# A nanobody against the toxin RelE

The starting design is a nanobody that lays its CDR loops across the strand and helix surface of a bacterial protein, the addiction module toxin RelE.

Target sequence: MENYKPYFAPEFLKQTEKHQHLKKILAKKVRLLCENPYANCKSELLVGELKGLRSARVTKSFRIIFTICEECRNRKFQNLVGCSNTICKEMDLKTTIFLTFGTHDMAYSKKPSIK

Starting nanobody: EVQLQASGGGLVQAGGSLRLSCAASGRTFRTIQMAWFRQAPGKEREFVTAIRYSGSDTSYTDSVKGRFTISRDNAKNTVYLEMNSLKPEDTAVYYCATTYMNPFEVTEDPSEYNYWGQGTQVTVSS

Computed backbone of the complex, before any changes:
Amino acid sequence: MENYKPYFAPEFLKQTEKHQHLKKILAKKVRLLCENPYANCKSELLVGELKGLRSARVTKSFRIIFTICEECRNRKFQNLVGCSNTICKEMDLKTTIFLTFGTHDMAYSKKPSIK
Amino acid sequence: EVQLQASGGGLVQAGGSLRLSCAASGRTFRTIQMAWFRQAPGKEREFVTAIRYSGSDTSYTDSVKGRFTISRDNAKNTVYLEMNSLKPEDTAVYYCATTYMNPFEVTEDPSEYNYWGQGTQVTVSS
Repeated sequence: MENYKPYFAPEFLKQTEKHQHLKKILAKKVRLLCENPYANCKSELLVGELKGLRSARVTKSFRIIFTICEECRNRKFQNLVGCSNTICKEMDLKTTIFLTFGTHDMAYSKKPSIK
Repeated sequence: EVQLQASGGGLVQAGGSLRLSCAASGRTFRTIQMAWFRQAPGKEREFVTAIRYSGSDTSYTDSVKGRFTISRDNAKNTVYLEMNSLKPEDTAVYYCATTYMNPFEVTEDPSEYNYWGQGTQVTVSS
């Protein structure tokens, strides 16, 4: 199976600083979402304002919001995540883009950005 | 697709100072952690220091604490190593390394680093 390369948006990195108690489980989930971002970690497509993005389960209450470059590019969601044409062209199609994570209220309350 | 270029090595007398630089290139690349390792002749590569993307979380091996300082400039995608009070035992090839897989904590394990520079020689004469 091909592995996906991760890209971490600044908001995702910011959340890692806030939730250091989750470091070990997040590391495992990131690896799993790079192995199979469609099937692992209860990956599911979101609806509503976040339509086209995916969520993955970290714990009972924590979620990762992410997208997959090939899926985003195929469905033309680049502007939703703030990816410029230059940035989008330079990413491998097999990239898992980690946008943010947090509790349900926090993870779904912000429009995500790759920047 | 990521290249690391280390520079700034040279010959210096004991007690002297050097500044190493490591520039990363790659248009979509983000250096999550940058580290310096070193390898003296006949010895295994050893961890020297590391810094996270934020710049606020650093780690140093005991033998360099108080003498070496790591810093980074994310706008230039470059990390620096200021080496002061150099000793002959600091003589080594210094390698910079980076990872994009582990944003969560600094690691001293070389197997966790995805990309490596070719190194720059530091020689400290007595």

Residues are numbered sequentially along each chain, without an antibody numbering scheme. All structures and binding outcomes here are computed, not measured.

In the nanobody's CDR3, Y100, M101 and P103 rest on the target strand containing K5, P6 and F8, while F104 sits among target helix residues F12, T16, K23, L26, A27 and V30. In CDR2, R52 forms a salt bridge with target E17 and Y53 touches target L13. From CDR1, R30 hydrogen-bonds to target Y7 and the backbone of target F8.

Each trial mutates the nanobody and compares the result with the incumbent, the best design so far.

## The aromatic contacts and neighboring CDR1 residues

Trial 1 evaluates Y53->H in CDR2 with F104->S in CDR3, and the predicted effect on binding is strongly unfavorable. The variant has no reliable docked position. Serine probably cannot fill the largely nonpolar site that F104 occupies, but histidine also offers target L13 a more polar partner, so the blame cannot be divided.

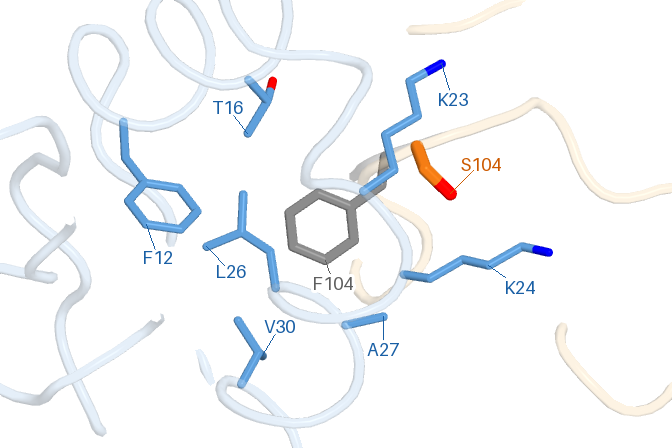
F104->S near target F12, L26 and V30, with the variant laid onto the earlier pose; the old side chain is gray, the new one orange and the target's residues blue. The close-ups each come from a single predicted structure, whose polar contacts are dashed; a bond that most other predictions lack is treated as absent in the text.

Following Y53->W in trial 2, the nanobody is predicted to bind more strongly. Tryptophan keeps the contact with target L13, and its larger ring plausibly covers the leucine better. Elsewhere, M101 reaches target C34 and E105 forms a salt bridge with target K24, while CDR1 gives up contacts with target Y7, L13 and M91. This variant becomes the incumbent.

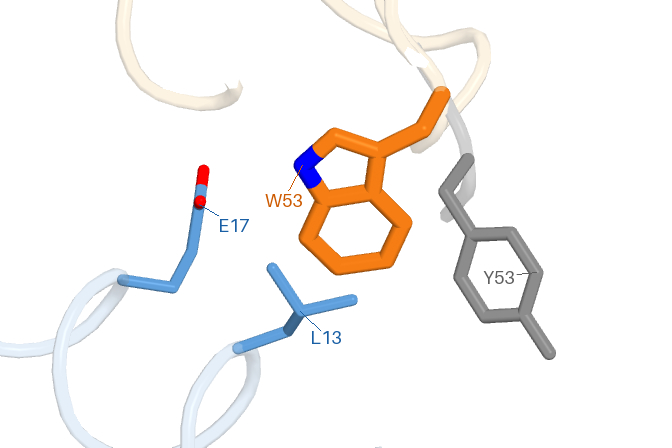
Y53->W beside target L13 and E17.

Trial 3 makes R30->N in CDR1, and the computed call is worse. In the incumbent, R30 has no stable target contact, and asparagine only grazes target L13. The salt bridge from E105 to target K24 disappears, suggesting an indirect effect that the local contacts do not explain.

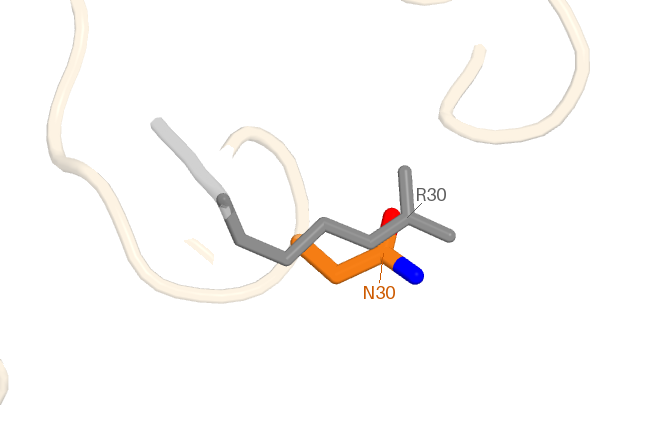
R30->N, with no target residue close enough to draw.

For trial 4, Y100->S with F104->I in CDR3, predicted binding is sharply down. No dependable pose emerges. The mutations remove the rings lying against target K5 and P6 and against the helices. Isoleucine is still hydrophobic, but may be too short and branched to replace phenylalanine.

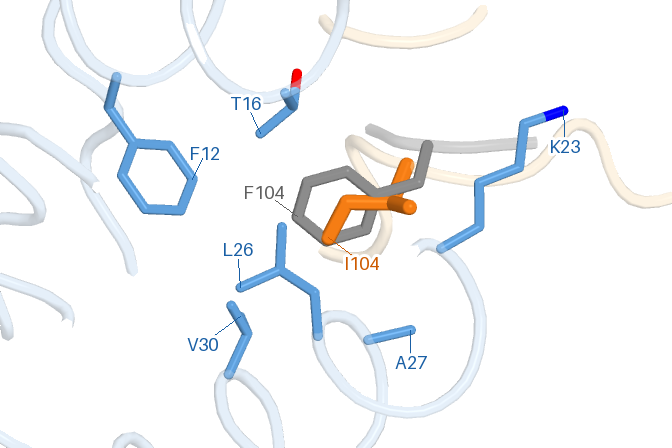
F104->I among target F12, T16, K23, L26, A27 and V30.

Should the nanobody carry I32->V in CDR1 and Y100->R in CDR3, as in trial 5, its affinity is expected to hold roughly steady. Valine packs against target F8, which isoleucine only brushes in the incumbent. Arginine keeps tyrosine's contacts with target K5 and P6, perhaps because its long stem can substitute for the ring. Neither mutation is kept.

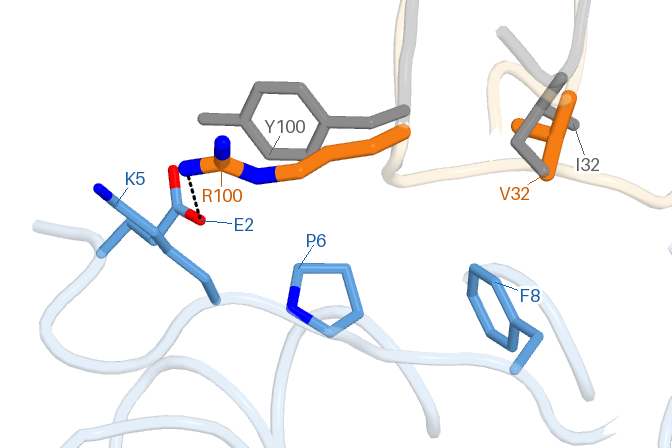
Y100->R and I32->V near target K5, P6 and F8.

## CDR1 and the body of CDR3

In trial 6, F29->G in CDR1 with N102->G in CDR3 appears highly detrimental to predicted binding. In the incumbent, F29 rests on target T95 and N102 just reaches target A27; the variant cannot be placed with confidence. Glycines remove side chains and add flexibility, which could loosen both loops.

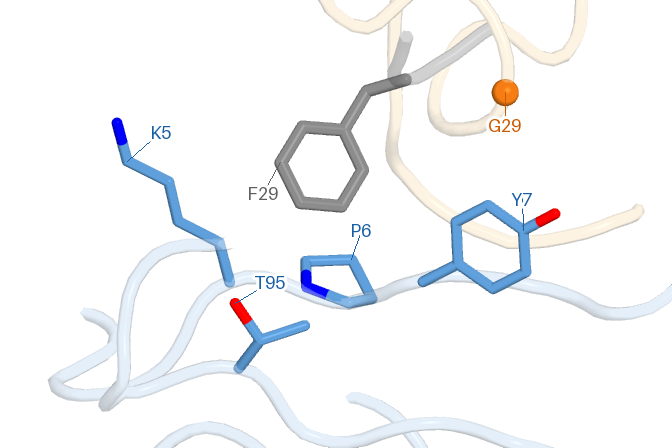
F29->G near target Y7 and T95.

Trial 7 evaluates F29->L with N102->R, and the modelled verdict is strongly unfavorable. The pose is again uncertain, although leucine preserves hydrophobic character. Perhaps F29 or N102 supports a particular loop shape, but these paired mutations cannot show which.

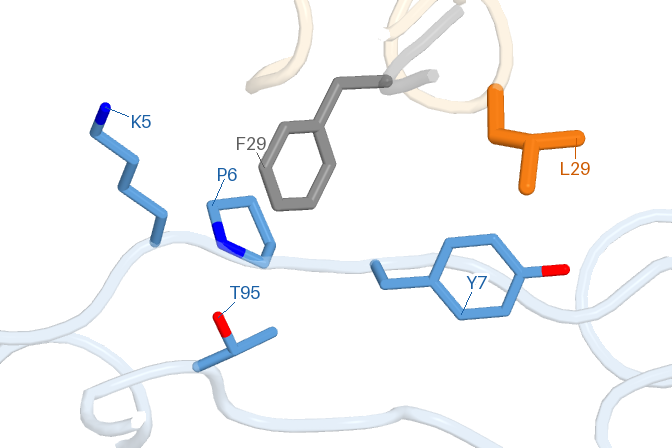
F29->L near target Y7 and T95.

Following T107->I and P110->A in trial 8, the nanobody is predicted to bind more tightly. Neither CDR3 position makes a lasting target contact before or after, so contacts do not explain the gain. A change in the loop's preferred shape is one possibility. Both mutations enter the incumbent.

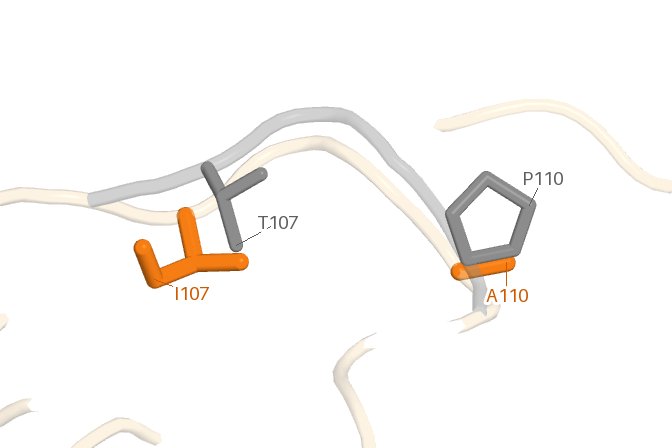
T107->I and P110->A, with no target residue close enough to draw.

Trial 9 pairs P103->D with F104->I, and the computed call is far worse. P103 packs against target F8 and L13 in the incumbent, whereas the variant has no trustworthy pose. Aspartate would bring a charge to that nonpolar patch just as the neighboring ring is lost.

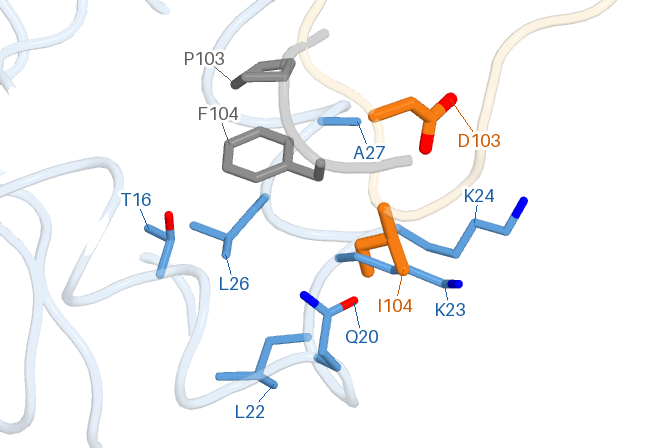
F104->I and P103->D, laid onto the earlier pose, near target T16, K23, L26 and A27.

For trial 10, P103->L with E105->R, predicted binding is steeply down. Leucine retains target F8 but loses target L13, and the unchanged F104 loses target F12 and V30. Arginine forfeits the salt bridge to target K24, whose positive charge it shares. Proline's rigidity may help seat F104, although the charge reversal could also account for the result.

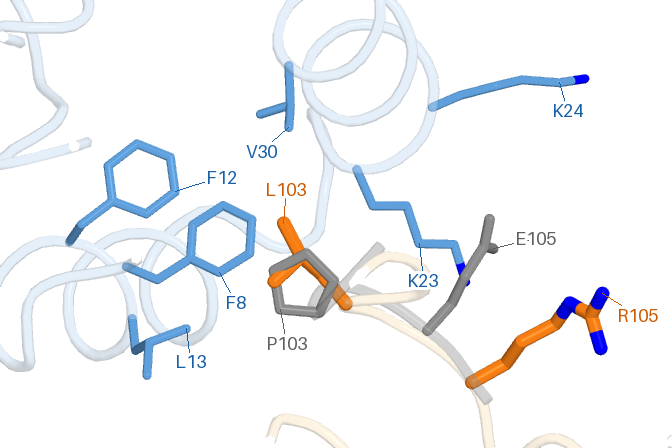
P103->L and E105->R near target F8, L13 and K24.

## The charged rim

Should the nanobody carry F29->R in CDR1 and R52->F in CDR2, as in trial 11, its affinity is expected to fall substantially. F29, by now against target Y7 and M91, gives way to an arginine that touches target I87 and pairs with target E90. Phenylalanine at 52 cannot keep the salt bridge to target E17. Contacts from W53 to target L13, M101 to target C34 and E105 to target K24 also go, so the new ion pair seems poor compensation.

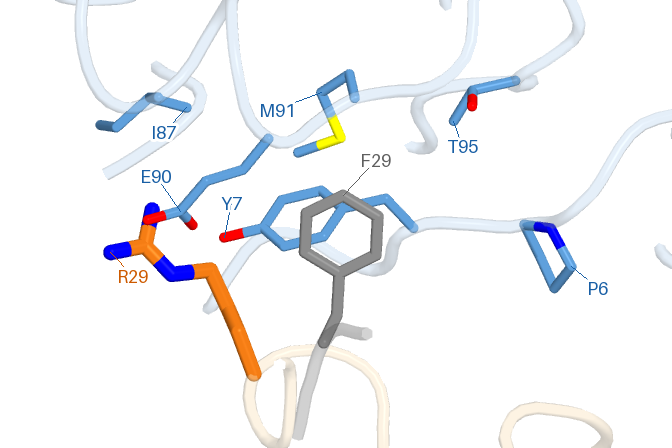
F29->R near target Y7, I87, E90 and M91.

In trial 12, D109->R with Y115->S in CDR3 appears beneficial to predicted binding. Position 109 has no steady target contact either way, and serine drops the hydrogen bond from Y115 to target K5. Meanwhile, R30 packs against K5, despite their like charges, and forms a salt bridge with target D92. The smaller residue at 115 may let CDR1 settle closer, though neither mutation is tested alone. Both join the incumbent.

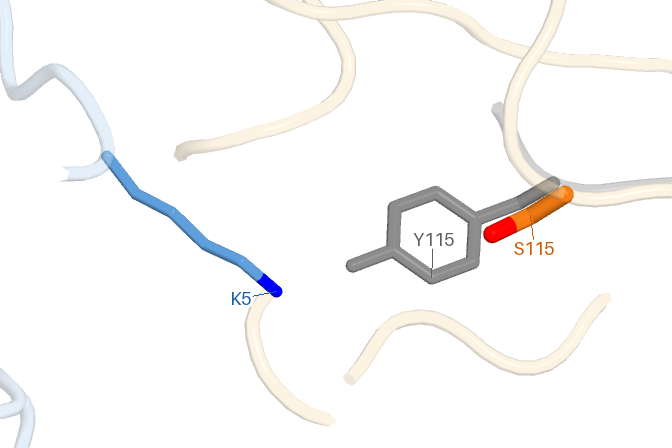
Y115->S beside target K5.

Trial 13 evaluates E105->D in CDR3, and the predicted effect is strongly unfavorable. The charge is unchanged, but the shorter aspartate pairs with target K23 instead of K24. Across the interface, E1 in the framework and R27 in CDR1 lose their salt bridges to target K5 and D92, respectively, and F29 leaves target Y7. Switching lysines may shift the whole nanobody, suggesting that reach matters as well as charge.

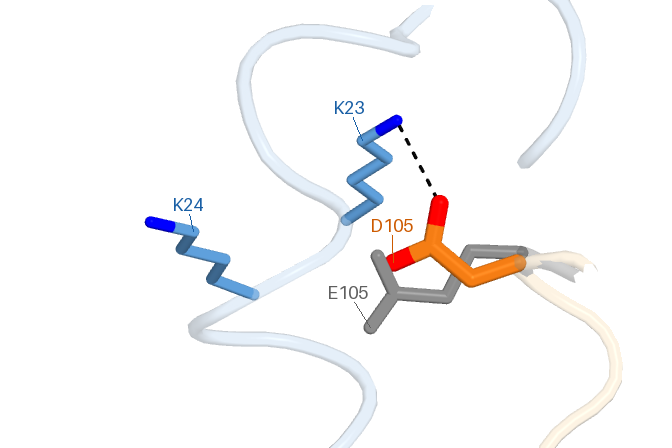
E105->D beside target K23 and K24.

## The strand and helix faces

Following I32->F and F104->H in trial 14, the nanobody is predicted to bind much more weakly. Its placement becomes unreliable. Phenylalanine may crowd target F8, where isoleucine packs, while histidine may be too polar for the helical site that holds F104.

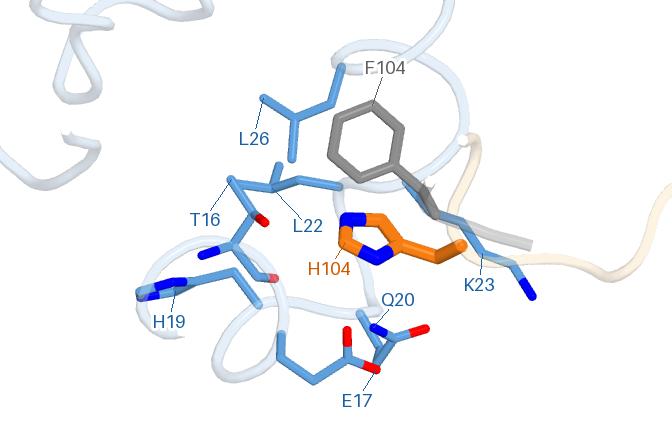
F104->H, laid onto the earlier pose, near target T16, K23 and L26.

Trial 15 makes Y100->P, and the computed call is far worse. Tyrosine packs against target K5 and P6, whereas proline only skims target P6 and F8. Given the arginine tolerated in trial 5, this position probably needs a long side chain. Proline may also distort the CDR3 backbone.

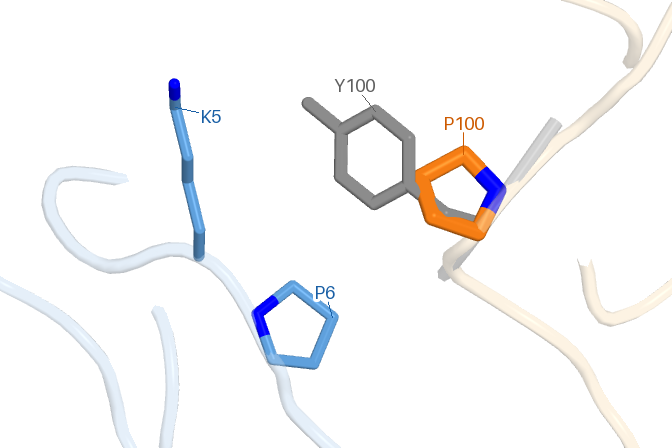
Y100->P beside target K5 and P6.

For trial 16, M101->Y with E105->F in CDR3, predicted binding is down. Tyrosine keeps target P6 but exchanges target C34 for E2. Phenylalanine packs against target K23, K24 and A27 without being able to form a salt bridge, and E1 loses its pairing with target K5. The added packing apparently fails to offset these losses.

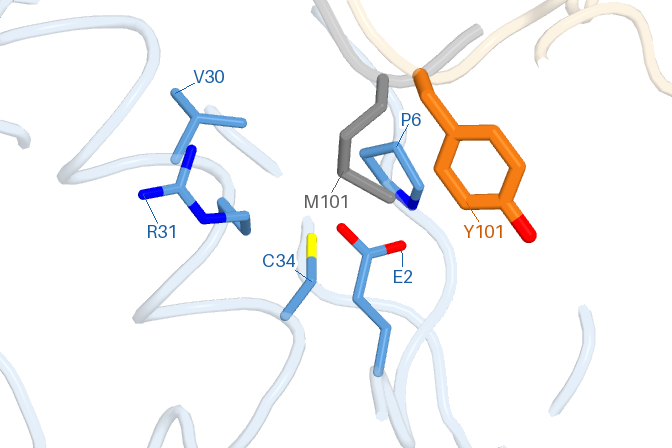
M101->Y near target E2, P6 and C34.

## What the RelE surface asks of a binder

The best design is the incumbent from trial 12, carrying Y53->W, T107->I, D109->R, P110->A and Y115->S. It is predicted to bind far better than the starting design, with a confidently modelled interface.

Final nanobody: EVQLQASGGGLVQAGGSLRLSCAASGRTFRTIQMAWFRQAPGKEREFVTAIRWSGSDTSYTDSVKGRFTISRDNAKNTVYLEMNSLKPEDTAVYYCATTYMNPFEVIERASEYNSWGQGTQVTVSS

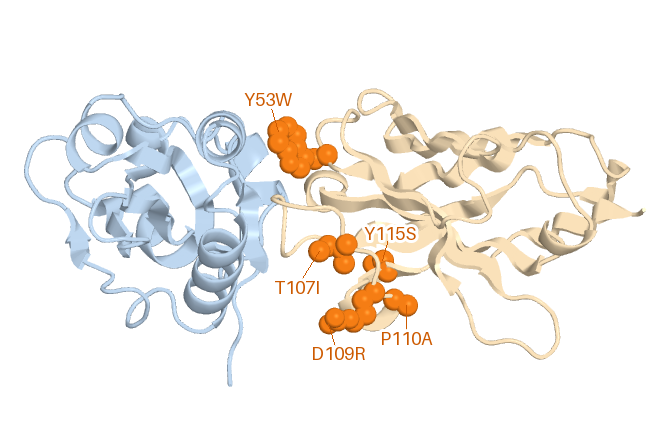
The final complex, with the target pale blue, the nanobody pale orange and side chains that differ from the start as orange spheres.

The predictions favor a hydrophobic center, with nanobody F104 against the target helices, P103 on target F8 and L13, and tryptophan at 53 on target L13. Every variant lacking F104 loses a reliable pose, although each also carries another mutation. Along the target strand, they favor a long side chain at 100, methionine at 101, a modest aliphatic residue at 32 and phenylalanine at 29, with the evidence for the last three coming from paired mutations.

Around that center, the favored design matches charges: nanobody E105 with target K24, R52 with target E17, R27 and R30 with target D92, and E1 with target K5. CDR3 positions without direct contacts are also worth varying. The predictions argue against small or polar residues in the center, proline at 100, and shortening or removing the glutamate at 105.